Biochemist: Which surface of the target does this antibody Fv cover? The target is the scorpion beta-toxin Am IT, and numbering runs sequentially along each chain.

Target: EHGYLLDKYTGCKVWCVINNESCNGECNKRRGGYYGYCYFWKLACYCQGARKSELWNYKTNKCKS

Starting design: VH: QVQLVQSGAEVKKPGSSVKVSCKASGGISRRDFISWVRQAPGQGLEWMGWILLGGGTTNYAQKFQGRVIITADESSNTAYMELNSLKSEDTAVYYCAKIQYLEDDDPDYDNVFFLDIWGQGTMVTVSS VL: DIVLTQTPLSLPVSLGDQASISCRSSQSSQDPDINGHIHWYLQKPGQSPKLLIYKTSNRASGVPDRFSGSGSGTDFTLKISRVEAEDLGVYFCSQVAYGLRFTFGAGTKLELK

Structure prediction before any mutation:
Amino acid sequence: EHGYLLDKYTGCKVWCVINNESCNGECNKRRGGYYGYCYFWKLACYCQGARKSELWNYKTNKCKS
Amino acid sequence: QVQLVQSGAEVKKPGSSVKVSCKASGGISRRDFISWVRQAPGQGLEWMGWILLGGGTTNYAQKFQGRVIITADESSNTAYMELNSLKSEDTAVYYCAKIQYLEDDDPDYDNVFFLDIWGQGTMVTVSS
Amino acid sequence: DIVLTQTPLSLPVSLGDQASISCRSSQSSQDPDINGHIHWYLQKPGQSPKLLIYKTSNRASGVPDRFSGSGSGTDFTLKISRVEAEDLGVYFCSQVAYGLRFTFGAGTKLELK
């Protein structure tokens, strides 16, 4: 699946600024993840191919700001 | 209650450099951005670049690329803007401003970015 | 690069008038390289600019309801329903492109006739 990477300790999206390589690294660490990049307009790493459990979910969002 | 306090006015000769400081106080963190914007006398606003306080990532306007260096000291929450090879047309008030962004939980909507808190401005005069 | 064209550049008014300021963007707000909103700043004489309207239509804290913003696509408008003396100054629109690259309009000076 595709989506923003979940930081399981905070419940938030994995944060980034313009560093695509860092986001790709985080994406590749997740089971099934094969391509990641920083989506600038959300300040969050986007990941393609990751399992649903590795992805942040809007409807079940547990991020506390 | 973020406040940005800038260093004082400067008079410089052409060919020299200037370094303006911008100290942030209040609820500022390493995830905050400081932007620099200048305004020549009687003119509009011109964006120069920004810095992320944590880690020092920068982005510069093309016009200033190669002449401007923006740095930060995270321990003092102070950003600096250095402009090299000054010319008379660099005479301006230089502002720092904090970039604010509003996060939307809905994945269909992007964050919104704008300049919410501005420093008092620093007049830099370049003359022979 | 985005170009923001403000009209008029000078807007003489009498106190109590309605005022309208236009901002036209060279690129559509639906362009993926553009954060699709316009923000408005007011710079009063001798002061730093101050945020007035963010996200096209939302008033910043402390901004009275006589100020309203609207628009979409390339065309955006700031309106003042009844101009007061403290509203005098220069109004700038702003738009943000990818990489937090800010662009400002040239400004509209709201001044007494």

Structural biologist: Mainly the toxin's Tyr39 to Leu43, held by heavy-chain CDR-H3 and light-chain CDR-L1 and CDR-L3. CDR-H1 and CDR-H2 cover its Trp15, Val17 and Ile18. Every structure and outcome here is computed, not measured.

Biochemist: Does heavy-chain D106F/F113I reduce predicted affinity?

Structural biologist: Yes, it reduces it. In CDR-H3, Asp106 makes a backbone hydrogen bond to target Lys42, and Phe113 rests against target Trp41 and Leu43. The variant cannot be placed reliably, so either loss could matter. The starting design remains the running best.

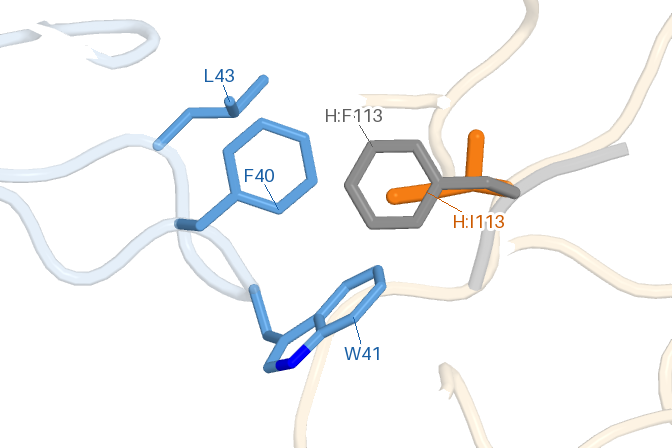
Heavy-chain F113I near target Phe40, Trp41 and Leu43, with the old side chain gray, the new one orange and target residues blue. Only one of the repeated predictions is pictured each time, with dashes for its possible hydrogen bonds; some don't hold up in repeat predictions, and the text doesn't count them.

Biochemist: Is heavy-chain N111M with light-chain G99V predicted to bind more strongly or more weakly than the running best?

Structural biologist: More strongly, and both mutations carry forward. Met111 keeps the backbone-to-backbone hydrogen bond with target Trp41 and extends its contacts from Trp41 and Lys42 to Leu43. Val99 meets target Ile18 and Phe40, where glycine only grazes Phe40. Heavy-chain Phe113 also reaches that ring. Extra nonpolar contact probably suits this hydrophobic patch.

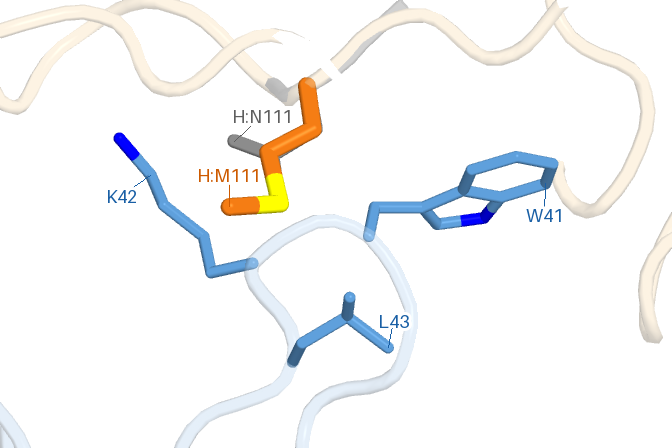
Heavy-chain N111M beside target Trp41, Lys42 and Leu43.

Biochemist: Judge heavy-chain Y109N with light-chain I34V: does predicted binding drop?

Structural biologist: No, it climbs, making this the running best. Asn109 keeps tyrosine's backbone hydrogen bond to target Lys42. Val34 in CDR-L1 brushes target Trp41, whereas isoleucine has no steady contact. These small differences hardly explain the gain.

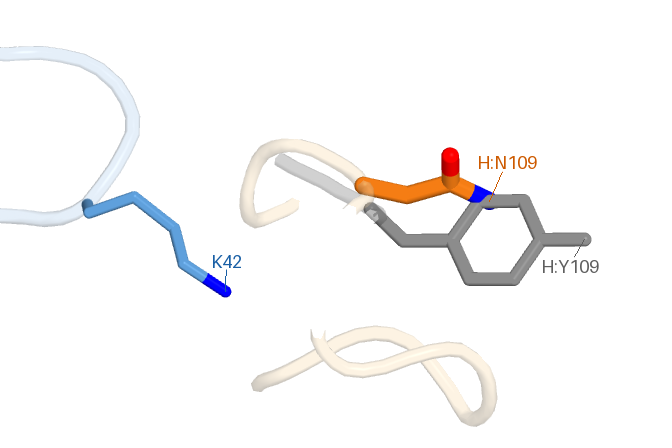
Heavy-chain Y109N beside target Lys42.

Biochemist: Which way does predicted affinity move with heavy-chain W50Y/F113E?

Structural biologist: Sharply downward, with no dependable binding pose. Trp50 in CDR-H2 only skims target Val17, but Phe113 lies against target Phe40, Trp41 and Leu43. Burying a carboxylate there is probably costly, though W50Y could contribute.

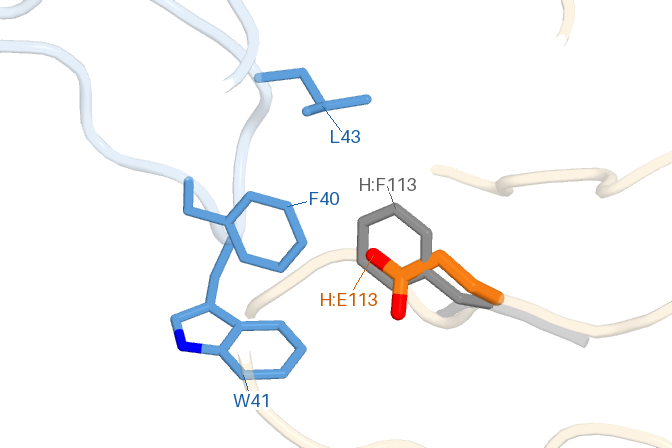
Heavy-chain F113E near target Phe40, Trp41 and Leu43.

Biochemist: Does heavy-chain R31N with light-chain L100I lower predicted affinity?

Structural biologist: Yes, greatly. Yet Asn31 in CDR-H1 still touches target Trp15, and Ile100 in CDR-L3 still touches target Phe40. Heavy-chain Asp110 stops leaning on target Tyr39, but the contacts leave so large a fall unexplained.

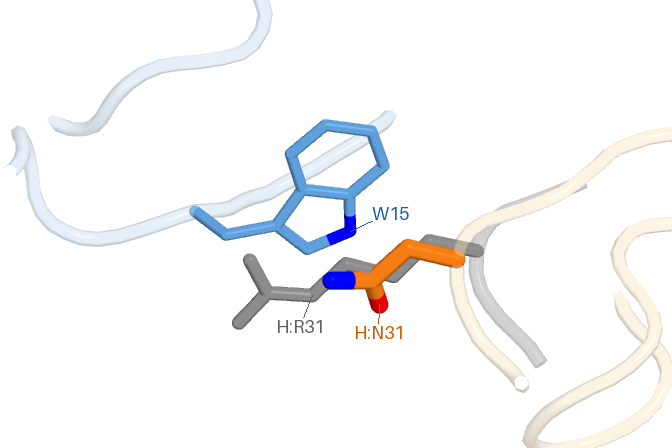
Heavy-chain R31N beside target Trp15.

Biochemist: Which describes heavy-chain T57I/Q100Y with light-chain D33N/L100F: a stronger predicted binder, or a weaker one?

Structural biologist: A stronger one, and all four join the running best. Light-chain Phe100 keeps leucine's contact with target Phe40, perhaps benefiting from pairing two aromatic rings, and Asn33 still grazes target Trp41. Heavy-chain Ile57 loses target Ile18, and heavy-chain position 100 still has no steady contact. Elsewhere, heavy-chain Phe33 gains target Trp15, while light-chain Val99 loses Phe40. No single mutation can take the credit.

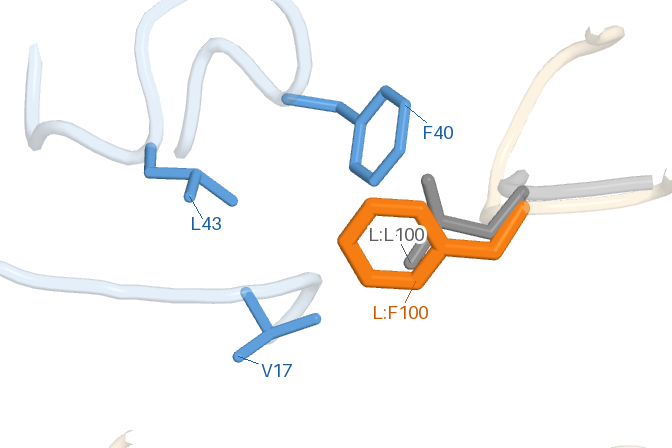
Light-chain L100F near target Val17, Phe40 and Leu43.

Biochemist: Judge heavy-chain N109G/F113L with light-chain V96I/F100Y: does modelled binding drop?

Structural biologist: Yes, steeply. Tyr100 adds a hydrogen bond to the backbone of target Phe40 and reaches target Trp41 and Leu43, but Leu113 loses its hold on all three. Gly109 and Ile96 keep the old contacts. Heavy-chain Glu103 also loses a salt bridge to target Lys42, and heavy-chain Asp110 slips off target Tyr39. The new contacts apparently cannot compensate.

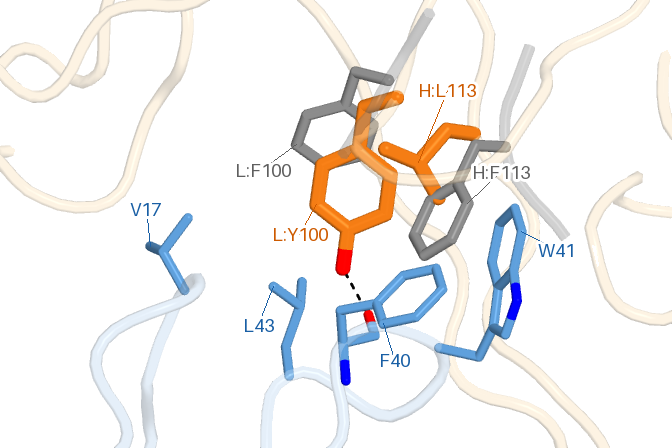
Light-chain F100Y and heavy-chain F113L near target Val17, Phe40, Trp41 and Leu43.

Biochemist: Where does predicted affinity go with heavy-chain Y101L/E103L and light-chain P32H/F100M?

Structural biologist: Far downward. Leu101, His32 and Met100 preserve contacts with target Leu43, Trp41 and Phe40, respectively. Uncharged Leu103, however, gives up salt bridges to target Lys13 and Lys42, a plausible cost even though heavy-chain Asp110 now pairs with Lys42. Heavy-chain Phe33 and Phe113 also lose target Trp15 and Leu43, respectively.

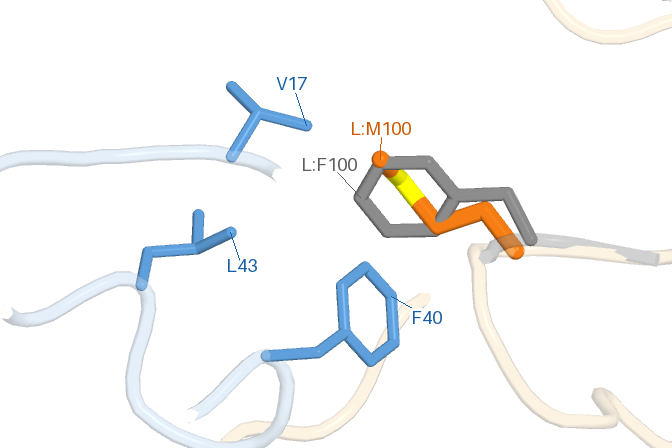
Light-chain F100M near target Val17, Phe40 and Leu43.

Biochemist: Does heavy-chain M111W with light-chain Y98M reduce predicted affinity?

Structural biologist: Yes, it does. Trp111 keeps methionine's partners, and Met98 still meets target Phe40 and Trp41. But heavy-chain Glu103 loses both salt bridges, and backbone bonding to target Lys42 shifts from heavy-chain Pro107 to Asp104 and Asp106. The bulky indole may be rearranging CDR-H3.

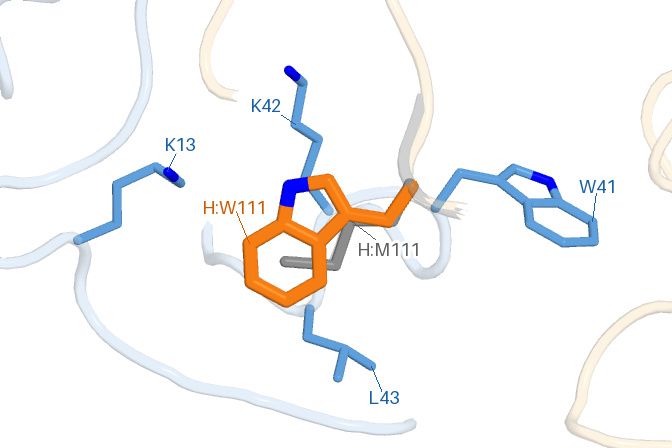
Heavy-chain M111W near target Lys13, Trp41, Lys42 and Leu43.

Biochemist: Is heavy-chain P107K with light-chain Y98Q a stronger or weaker binder in the model?

Structural biologist: A weaker one. Gln98 retains tyrosine's partners. Lys107 stays against target Tyr58 but loses proline's backbone hydrogen bond to target Lys42, and heavy-chain Glu103 again loses both salt bridges. Proline may brace the loop, and lysine brings positive charge toward the toxin's own lysines.

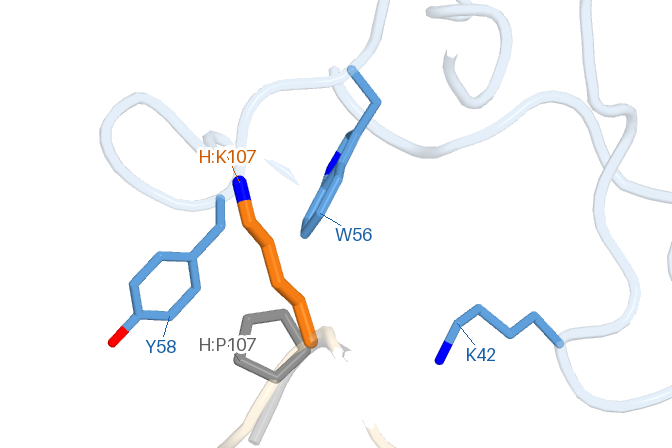
Heavy-chain P107K near target Lys42, Trp56 and Tyr58.

Biochemist: Judge heavy-chain D110R with light-chain N33G: does predicted binding drop?

Structural biologist: No, it holds about steady, and the running best stays. Arg110 keeps target Trp41 but loses aspartate's hydrogen bond and packing with target Tyr39. Gly33 still brushes Trp41, while light-chain Pro32 loses its backbone bond to it. Those interactions seem dispensable, at least in this combination.

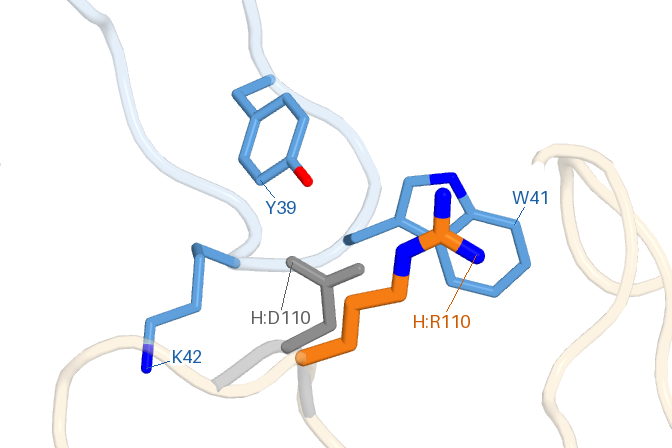
Heavy-chain D110R near target Tyr39, Trp41 and Lys42.

Biochemist: Which direction does predicted affinity take with heavy-chain E103M/N109V and light-chain P32I/N35V?

Structural biologist: Downward. Val109 and Ile32 keep their backbone hydrogen bonds, which need no particular side chain. But Met103 cannot form salt bridges with target Lys13 and Lys42, and Val35 loses asparagine's contact with target Trp41. Heavy-chain Asp105 settles against target Trp56 and Tyr58, apparently without making up the difference.

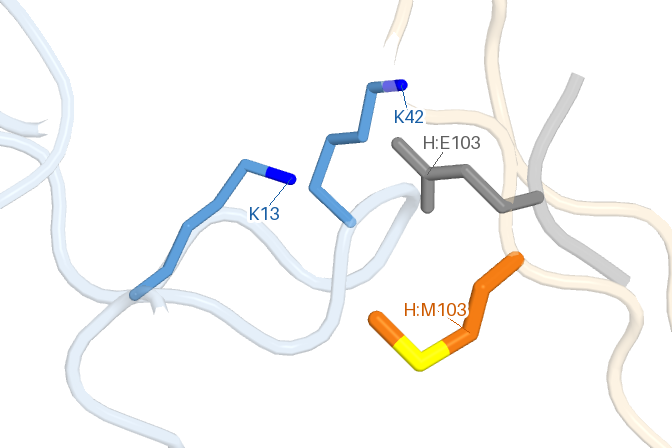
Heavy-chain E103M near target Lys13 and Lys42.

Biochemist: Does heavy-chain R31L/D105R/F113P with light-chain F100L reduce predicted affinity?

Structural biologist: Yes, severely, leaving no trustworthy pose. The original residues touch target Trp15, Tyr58 and the Phe40, Trp41 and Leu43 cluster. Removing two aromatic rings from that cluster is a likely cause, and proline also constrains the CDR-H3 backbone, but the four effects cannot be separated.

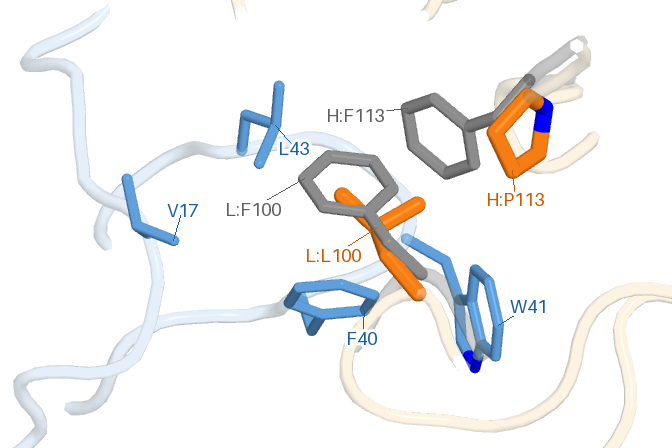
Heavy-chain F113P and light-chain F100L near target Val17, Phe40, Trp41 and Leu43.

Biochemist: Is heavy-chain Y101S/D110E predicted to be stronger or weaker than the running best?

Structural biologist: Neither; it is about equivalent and is not carried forward. Glu110 reproduces aspartate's contacts with target Tyr39 and Trp41. Ser101 hardly reaches target Leu43, suggesting that the tyrosine's packing there contributes little.

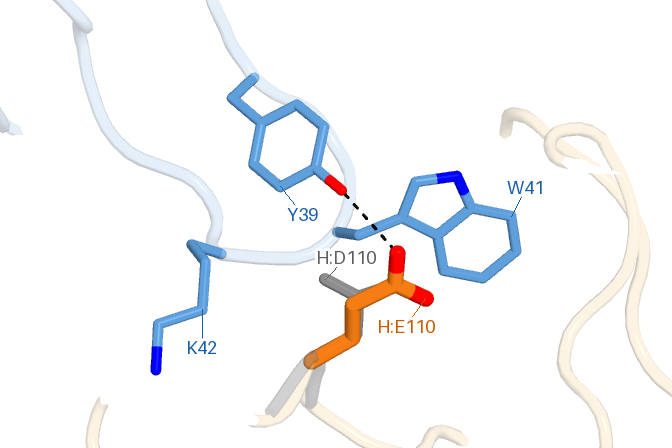
Heavy-chain D110E near target Tyr39, Trp41 and Lys42.

Biochemist: Judge heavy-chain L52R/N109Q: does predicted binding drop?

Structural biologist: Yes, it drops. Arg52 in CDR-H2 still lies against target Trp15, and Gln109 keeps the backbone bond to target Lys42. A charge may suit that nonpolar spot less well than leucine, but the contacts do not show why.

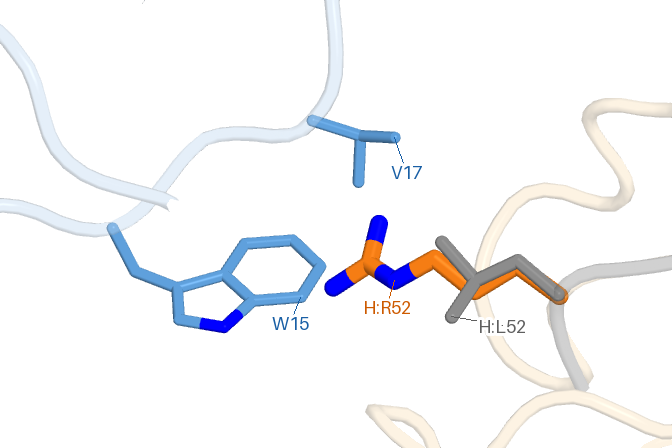
Heavy-chain L52R near target Trp15 and Val17.

Biochemist: Which design comes out best overall?

Structural biologist: The one carrying heavy-chain T57I/Q100Y/Y109N/N111M and light-chain D33N/I34V/G99V/L100F. It is predicted to bind far better than the starting design, with moderate confidence in its interface.

Final design: VH: QVQLVQSGAEVKKPGSSVKVSCKASGGISRRDFISWVRQAPGQGLEWMGWILLGGGITNYAQKFQGRVIITADESSNTAYMELNSLKSEDTAVYYCAKIYYLEDDDPDNDMVFFLDIWGQGTMVTVSS VL: DIVLTQTPLSLPVSLGDQASISCRSSQSSQDPNVNGHIHWYLQKPGQSPKLLIYKTSNRASGVPDRFSGSGSGTDFTLKISRVEAEDLGVYFCSQVAYVFRFTFGAGTKLELK

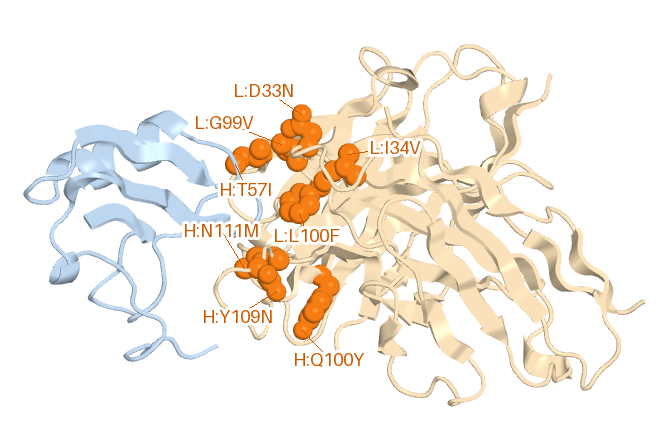
The whole final complex, with the target pale blue, the binder pale orange and side chains that differ from the start as orange spheres.

Biochemist: What does this target want from a binder?

Structural biologist: The predictions favor nonpolar cover for its Phe40, Trp41 and Leu43, from heavy-chain Met111 and Phe113 and light-chain Tyr98 and Phe100. They also favor light-chain Val99 against target Ile18, and heavy-chain Arg31, Phe33 and Leu52 around target Trp15. The toxin's Lys13 and Lys42 suit an acid at heavy-chain 103, with backbone hydrogen bonds to Lys42 from heavy-chain Pro107 and Asn109. Heavy-chain 101 and 110 look more tolerant.

The predictions disfavor replacing heavy-chain Phe113, disrupting the salt bridges of heavy-chain Glu103, or putting tryptophan at heavy-chain 111, lysine at 107 or arginine at 52. Every variant combines mutations, so each preference remains an inference.